# Shaping a minibinder against cyclopropane-fatty-acyl-phospholipid synthase

Our target is cyclopropane-fatty-acyl-phospholipid synthase from Streptomyces laurentii.

Target sequence: MARIEDGKAYGYGKLHAAFRMMEALAVGKGELAEPSPRKATINQPRREVVALLRDTSEYILLAREKGGDRAKAAAQLYAEIAELIAPEPMYAKNPTADEKAAFEQGYEDQMARYRDRWGGLASV

Starting minibinder: DKSEEREMRLYREFAKLLLDFLFNGTSKEEFEKKVKDLVRKAISEGLGEPADFIEEIFEIVMKRF

The two are predicted to dock like this:
């Protein structure tokens, strides 16, 4: 009976979208790197969060250097990333089918919100 | 897992420090002090690898300032 939006896998999907959006703000209307393999992220969420935090530290600097609306979006987005990093234990690996679906739903939901808010600043 | 919780809490705290430095006017000196304090605490809690990771990101950021 737990709602899909209440699960930890859903929150990880949202976090992954936020990381992807930070890369998009750093690149702007240019080409993004190859899409992250969501399968790897779903299967090993803690390992992938660490890798994405490293990448995001460079992307936020690039987006901030652009100034204007991109810098403002980057600040708001990074505040969201900080809040999406949940301290509670998450699934370790090999998620259930329900956890995979929740992750994908969280990613799509959050990416849709970012397209609405910042789609004019980046290619998403 | 308590170790996982401490690790994720560490990353969340570092993100907040970086946000404050980059966008909310925290001085370079205050940011350095808070990061060093956070790293020291992480090491004392047995989070050596996460602490090394945080220091690496800190150094990347400081090169730009």
């Amino acid at each position: 009976m737990a709602r899909i939006e209440d699960g930890k896998a859903y929150g990880y999907g949202k976090l992954h979208a936020a990381f992807r959006m930070m890369e998009a703000l750093a690149v702007g209307k240019g080409e993004l790197a190859e899409p992250s393999p969501r399968k790897a992220t779903i299967n090993q969420p803690r390992r992938e969060v660490v890798a994405l935090l490293r990448d995001t530290s460079e992307y936020i600097l690039l987006a901030r250097e652009k100034g204007g609306d991109r810098a403002k979006a980057a600040a708001q987005l990074y505040a969201e990333i900080a809040e999406l990093i949940a301290p509670e234990p998450m699934y370790a690996k090999n998620p259930t089918a329900d956890e995979k679906a929740a992750f994908e739903q969280g990613y799509e939901d959050q990416m849709a919100r970012y397209r609405d808010r910042w789609g004019g600043l980046a290619s998403v | 897992d308590k170790s996982e919780e401490r690790e994720m809490r560490l990353y969340r705290e570092f993100a907040k420090l970086l946000l404050d430095f980059l966008f909310n006017g925290t001085s370079k000196e205050e940011f350095e002090k808070k990061v060093k304090d956070l790293v020291r605490k992480a090491i004392s809690e047995g989070l050596g690898e996460p602490a090394d990771f945080i220091e690496e990101i800190f150094e990347i950021v400081m090169k730009r300032f």

Every structure and binding effect here is a computed prediction, and none is an experimental finding.

## Helix 1 and the target's loop

We begin in the binder's helix 1 with Met8→Arg, and predicted recognition of the target is far poorer. Methionine grazes the target's Val49, Ile85, Ala86 and Met90, whereas the arginine variant cannot be placed reliably at all. These nonpolar surroundings probably suit a charge badly, and our starting sequence remains the working design.

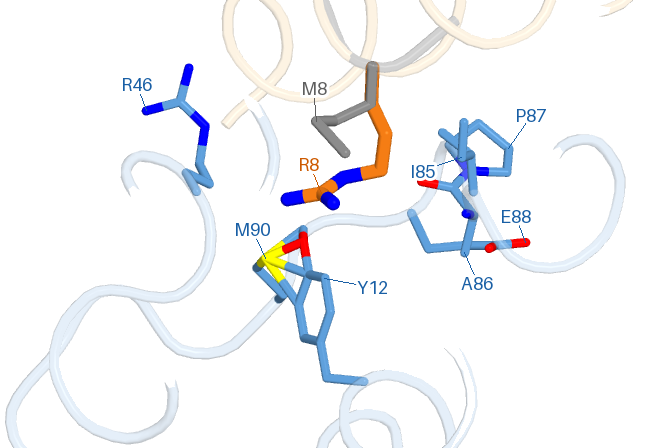
Met8→Arg laid onto the earlier design's pose, with the old side chain gray, the new one orange and target residues, including Ile85, Ala86 and Met90, blue. These views use one predicted model apiece and draw its polar contacts as dashes; some don't hold up in repeat predictions, and the text doesn't count them.

One turn earlier, Glu5→Ala improves predicted affinity over the working design. Glutamate rests against the target's Pro89; alanine meets both Glu88 and Pro89, and the binder's Arg12 gains hydrogen bonds to the target backbone at Glu83 and Ile85. A small, neutral side chain may let the helix settle against this loop. We keep Ala5.

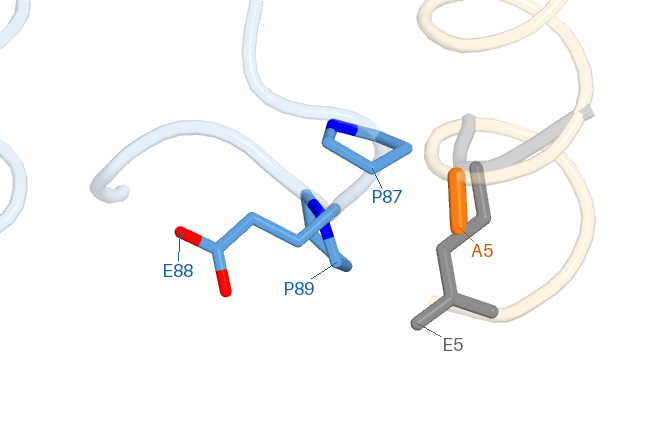
Glu5→Ala beside target Pro87, Glu88 and Pro89.

## Charged side chains on helices 3 and 1

Glu56→Asp, placed in helix 3 of the working design, leaves predicted binding about where it was. The salt bridge to the target's Arg54 dwindles to a faint contact with the shorter acid, suggesting that the bridge contributes little. Glu56 stays.

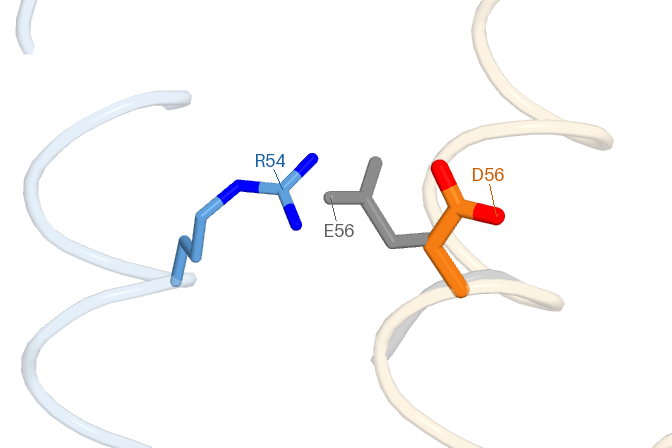
Glu56→Asp beside target Arg54.

With Glu56→Tyr, the modelled association seems to hold. Tyrosine lies against the target's Arg54 in place of the salt bridge, but the exchange brings no clear advantage and is not carried forward.

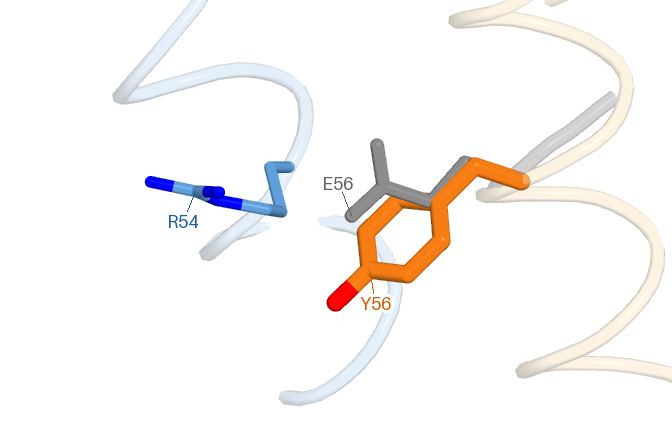
Glu56→Tyr beside target Arg54.

In the Lys16→Ile design, back on helix 1, binding is predicted to be about as strong as in the working design. Lysine skims the target's Ala82 and Glu83, and isoleucine only Ala82. The binder's Arg12 loses its packing and backbone hydrogen bond with Glu83, at no evident cost. We retain lysine.

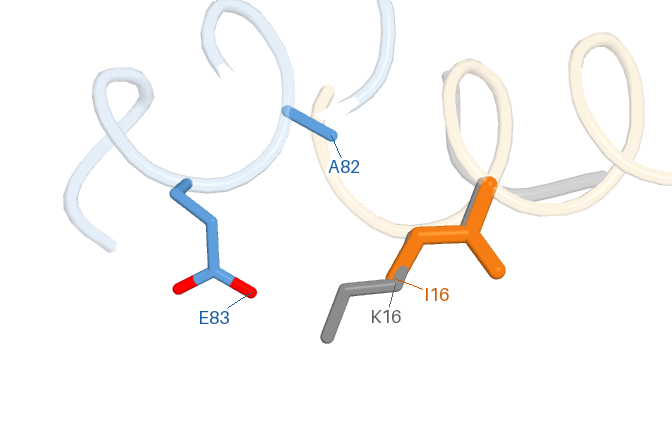
Lys16→Ile near target Ala82 and Glu83.

In this model, Glu7→Ala, also on helix 1, appears to leave the binder worse at binding. Glutamate leans on the target's Arg46 and forms a salt bridge with it, while alanine finds no lasting partner. This charge pair seems to matter, so Glu7 stays.

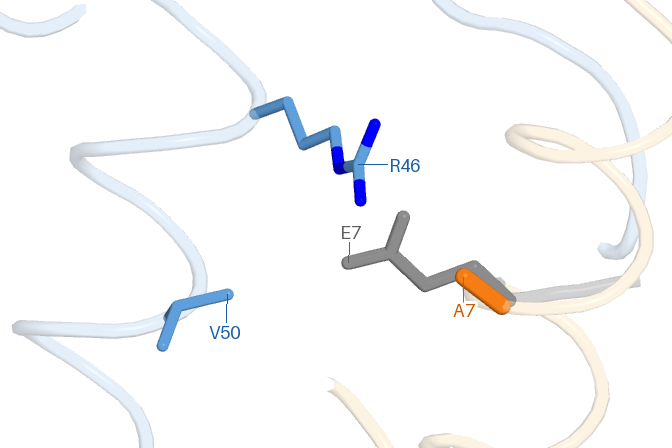
Glu7→Ala near target Arg46 and Val50.

## Nonpolar side chains facing the target's helices and loop

In the Val61→Phe design, on helix 3, predicted recognition is poorer. Valine only brushes the target's Leu61. Phenylalanine presses against target Ser57, Ile60 and Leu61, but the binder's Leu22 loses its own hold on Leu61. The ring may be crowding out a useful neighbour, and we keep valine.

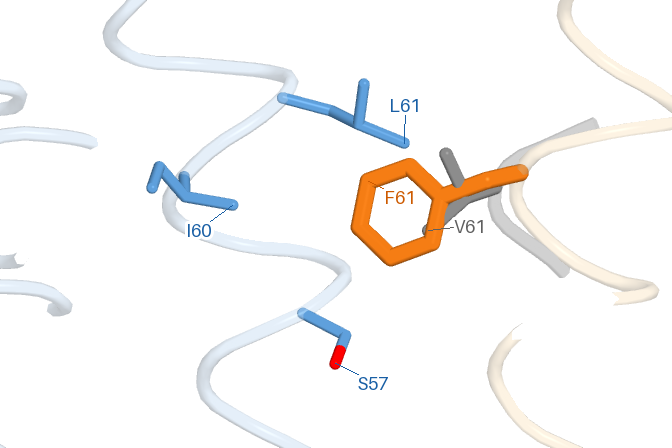
Val61→Phe with target Ser57, Ile60 and Leu61.

For Ala15→Tyr, midway along helix 1, computed affinity falls below that of the working design. Alanine sits against the target's Tyr78 and Ala82. Tyrosine reaches target Leu53, Tyr78, Ile81 and Ile85, and hydrogen-bonds to the Leu53 backbone. Yet the binder's Arg12 and Phe23 lose contact with target Pro87 and Ala74, respectively. Perhaps so large a ring shifts the helix; we set it aside.

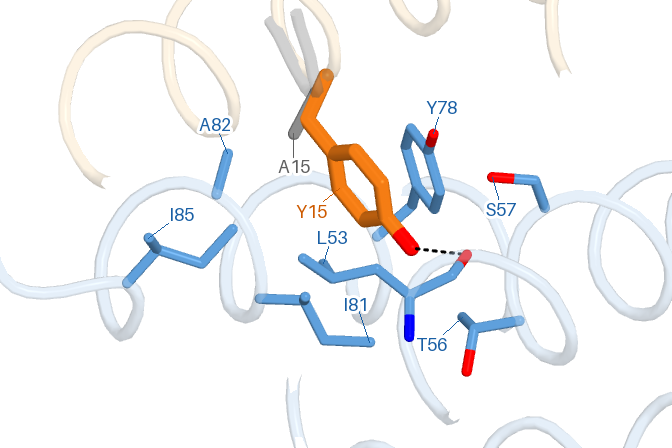
Ala15→Tyr among target Leu53, Tyr78, Ile81, Ala82 and Ile85.

Ala5→Leu, near the start of helix 1, shifts predicted binding unfavorably. Leucine meets the target's Glu88 and Pro89 just as alanine does, but binder Glu4 slips off Pro89, and binder Arg12 loses its packing and backbone hydrogen bond with target Glu83. Alanine outperforms both a larger acid and a larger hydrophobe here, which points to size. It stays.

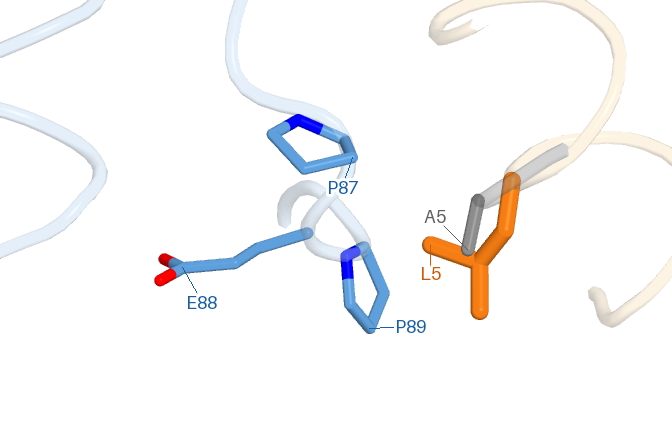
Ala5→Leu beside target Pro87, Glu88 and Pro89.

## Along the target helix from Arg54 to Glu65

With Arg64→Leu in the binder's helix 3, the modelled association seems to deteriorate sharply. Both side chains lie against the target's Leu61, but only arginine makes a salt bridge with its Glu65. That missing charge pair is the likely cause, and we keep arginine.

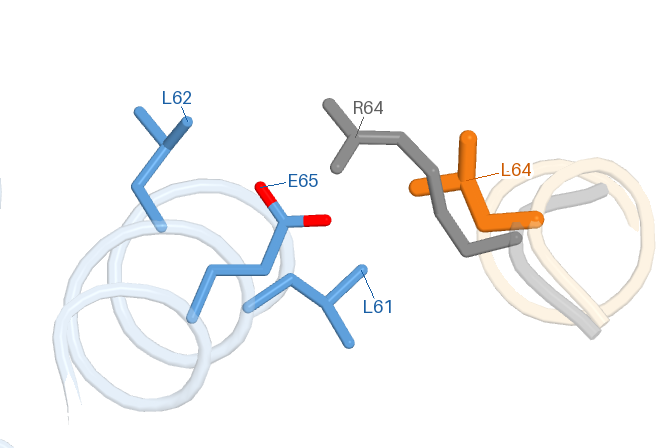
Binder Arg64→Leu with target Leu61, Leu62 and Glu65.

In the Leu22→Trp design, near the end of helix 1, binding is expected to be far weaker than in the working design. Leucine nestles among the target's Ile60, Leu61 and Arg64, with its backbone hydrogen-bonded to that arginine. Tryptophan yields no trustworthy arrangement of the complex, so we can only suspect that it is too large. Leucine stays.

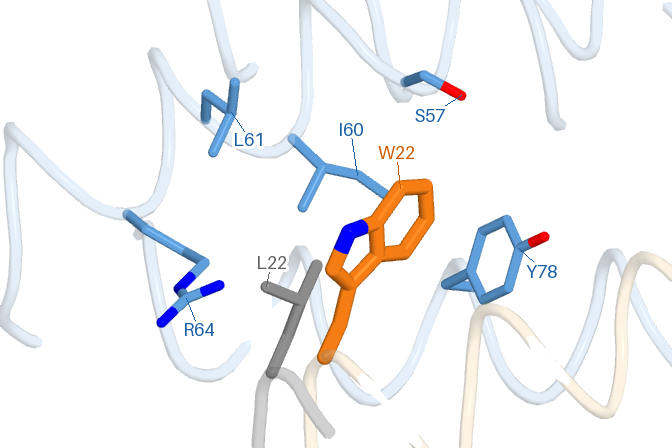
Leu22→Trp with target Ser57, Ile60, Leu61, Arg64 and Tyr78.

In this model, Glu56→His appears to leave the binder no better or worse at binding. On helix 3, the salt bridge to the target's Arg54 becomes a glancing contact. We retain glutamate, although aspartate, tyrosine and histidine all do about as well.

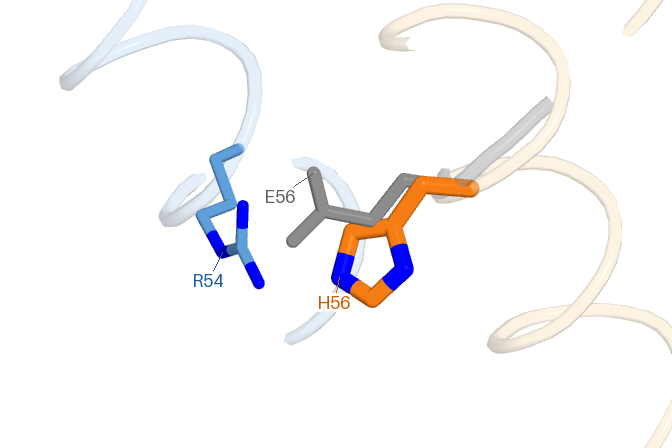
Glu56→His beside target Arg54.

In the Leu22→Ile design, predicted recognition is much poorer. Isoleucine preserves this helix 1 position's contacts with target Ile60, Leu61 and Arg64, including the hydrogen bond. Farther away, the binder's Phe53 lets go of target Leu53 and Arg54, while the binder's Ile60 moves against Arg54. Branching nearer the backbone may tilt the binder, though the local contacts don't explain the loss. We keep leucine.

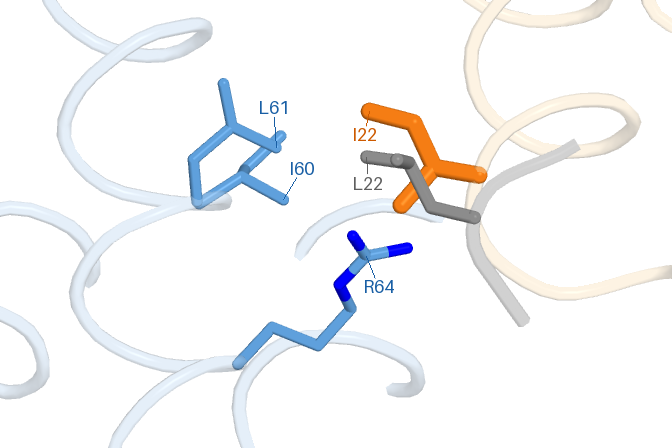
Leu22→Ile with target Ile60, Leu61 and Arg64.

For Ile60→Lys, in the binder's helix 3, computed affinity rises above that of the working design. Isoleucine lightly touches the target's Arg54, Ser57 and Glu58. Lysine sits close to Arg54, where like charges should repel, so the contacts don't account for the gain. A polar side chain may simply suit this polar patch. Lys60 joins Ala5 in the working design.

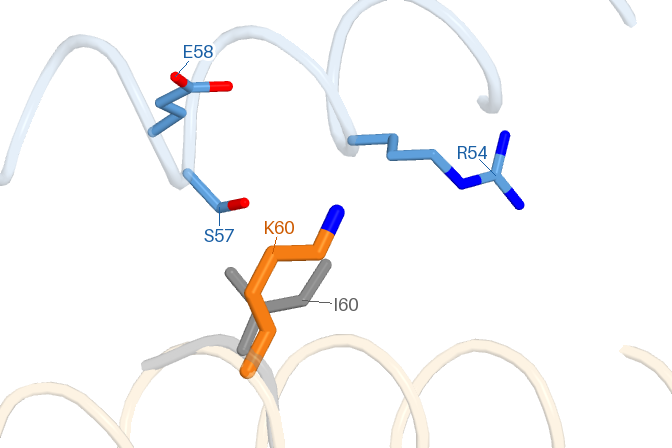
Binder Ile60→Lys near target Arg54, Ser57 and Glu58.

Val61→Trp, placed next door in the binder, shifts predicted binding strongly for the worse. Where valine hardly reaches the target's Leu61, tryptophan covers Ser57, Ile60 and Leu61 and hydrogen-bonds to the Ser57 backbone. Meanwhile, binder Leu19, Phe23 and Phe65 lose target Ala75, Ala74 and Arg64, respectively. As with phenylalanine, bulk seems to buy local contacts at the expense of others. Valine stays.

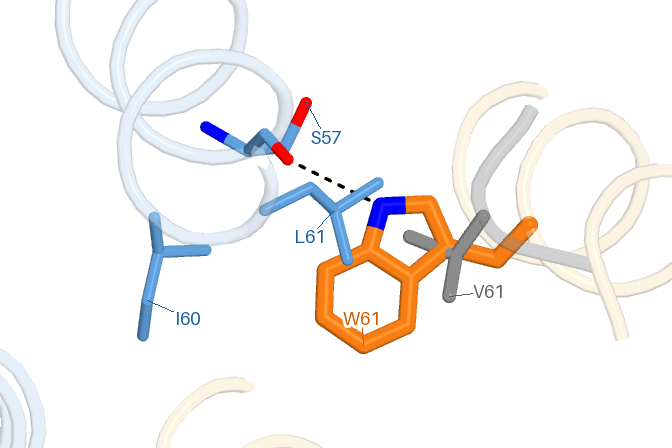
Val61→Trp with target Ser57, Ile60 and Leu61.

## Helix 1 against the target's Tyr78 to Met90

With Glu4→Gln, early in helix 1, the modelled association seems unchanged. Glutamine stops resting on the target's Met90, but preserves the hydrogen bond to its backbone and the contact with target Pro89. The charge looks dispensable, but with nothing gained we retain Glu4.

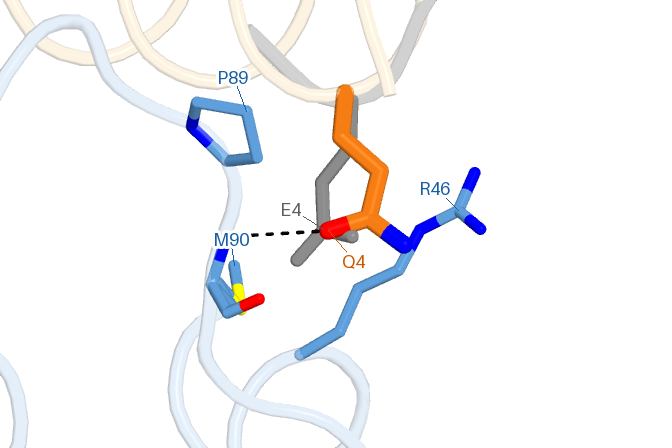
Glu4→Gln near target Arg46, Pro89 and Met90.

In the Arg12→His design, farther along helix 1, predicted binding is weaker than in the working design. Arginine contacts the target's Glu83, Ile85 and Pro87, hydrogen-bonds to the backbone of Glu83 and Ile85, and forms a salt bridge with Glu83. Histidine still finds the target backbone, at Ala82 and Ile85, but loses the bridge and Pro87. Reach and charge probably both count, so arginine stays.

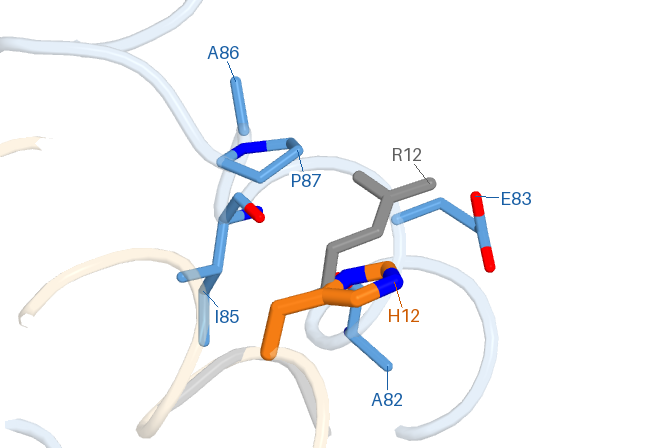
Arg12→His with target Ala82, Glu83, Ile85 and Pro87.

In this model, Met8→Gly appears to make the design a poorer binder. Methionine now rests on the target's Met90, while glycine only skirts its Ile85, Ala86 and Pro87. Binder Glu4 gains a salt bridge to target Arg46, among other new contacts, but binder Ala5 leaves target Glu88 and Pro89, and binder Arg12 loses its salt bridge. Glycine may both leave a gap and loosen helix 1. We keep methionine.

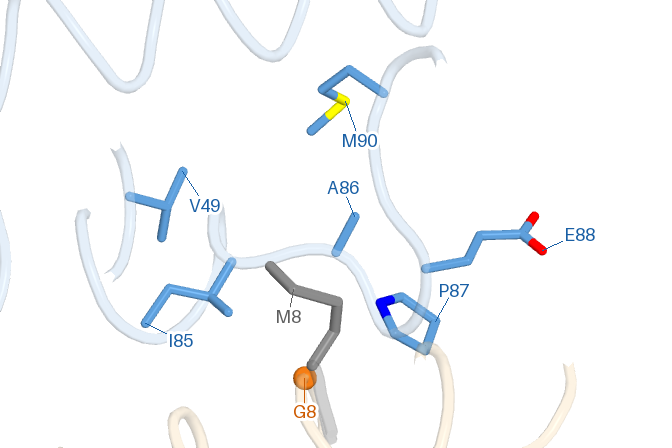
Met8→Gly with target Val49, Ile85, Ala86, Pro87 and Met90.

In the Ala15→Val design, predicted recognition is better. Like alanine, valine meets the target's Tyr78 and Ala82 from the middle of helix 1. Around it, binder Met8 gains target Ile85, binder Lys16 trades a salt bridge with target Glu83 for contact with Ala82, and binder Arg12 moves a hydrogen bond from the Glu83 backbone to that of Ala82 while releasing target Pro87. Valine plausibly fills a space that tyrosine overfills, and we keep it.

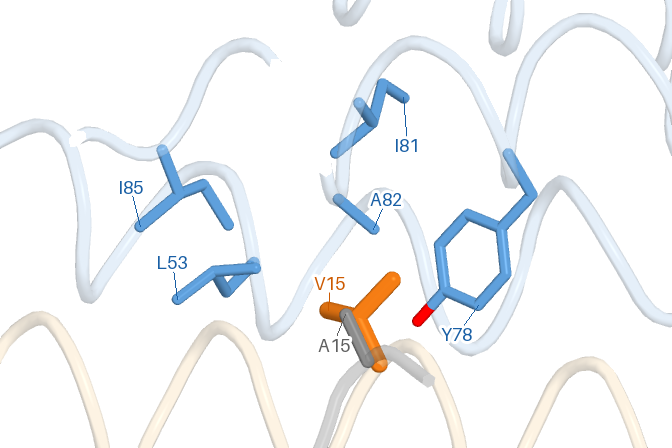
Ala15→Val among target Leu53, Tyr78, Ile81, Ala82 and Ile85.

## The whole interface

The best design carries Glu5→Ala, Ala15→Val and Ile60→Lys. It is predicted to bind far better than the start, with a confidently modelled interface.

Final sequence: DKSEAREMRLYREFVKLLLDFLFNGTSKEEFEKKVKDLVRKAISEGLGEPADFIEEIFEKVMKRF

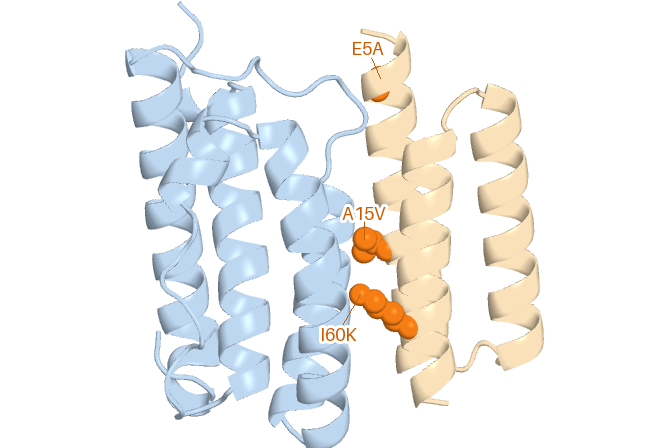
The final complex, with the target pale blue, the binder pale orange and the side chains that differ from the start as orange spheres.

So what does this target want? The predictions favor a closely fitted hydrophobic face on the binder: leucine at 22 against target Ile60, Leu61 and Arg64, valine at 15 against target Tyr78 and Ala82, and methionine at 8 and a small residue at 5 beside the loop. The binder's Tyr11, Leu18, Leu19, Phe23, Phe53 and Phe65 extend that face, though no mutation tests them.

They also favor salt bridges from binder Glu7, Arg12 and Arg64 to target Arg46, Glu83 and Glu65, respectively, and lysine over isoleucine at binder position 60. Binder positions 4, 16 and 56 tolerate the substitutions tried.

They disfavor aromatic bulk at binder positions 15, 22 and 61, arginine or glycine at 8, and even isoleucine at 22. When a larger side chain makes new contacts, check what its neighbours give up.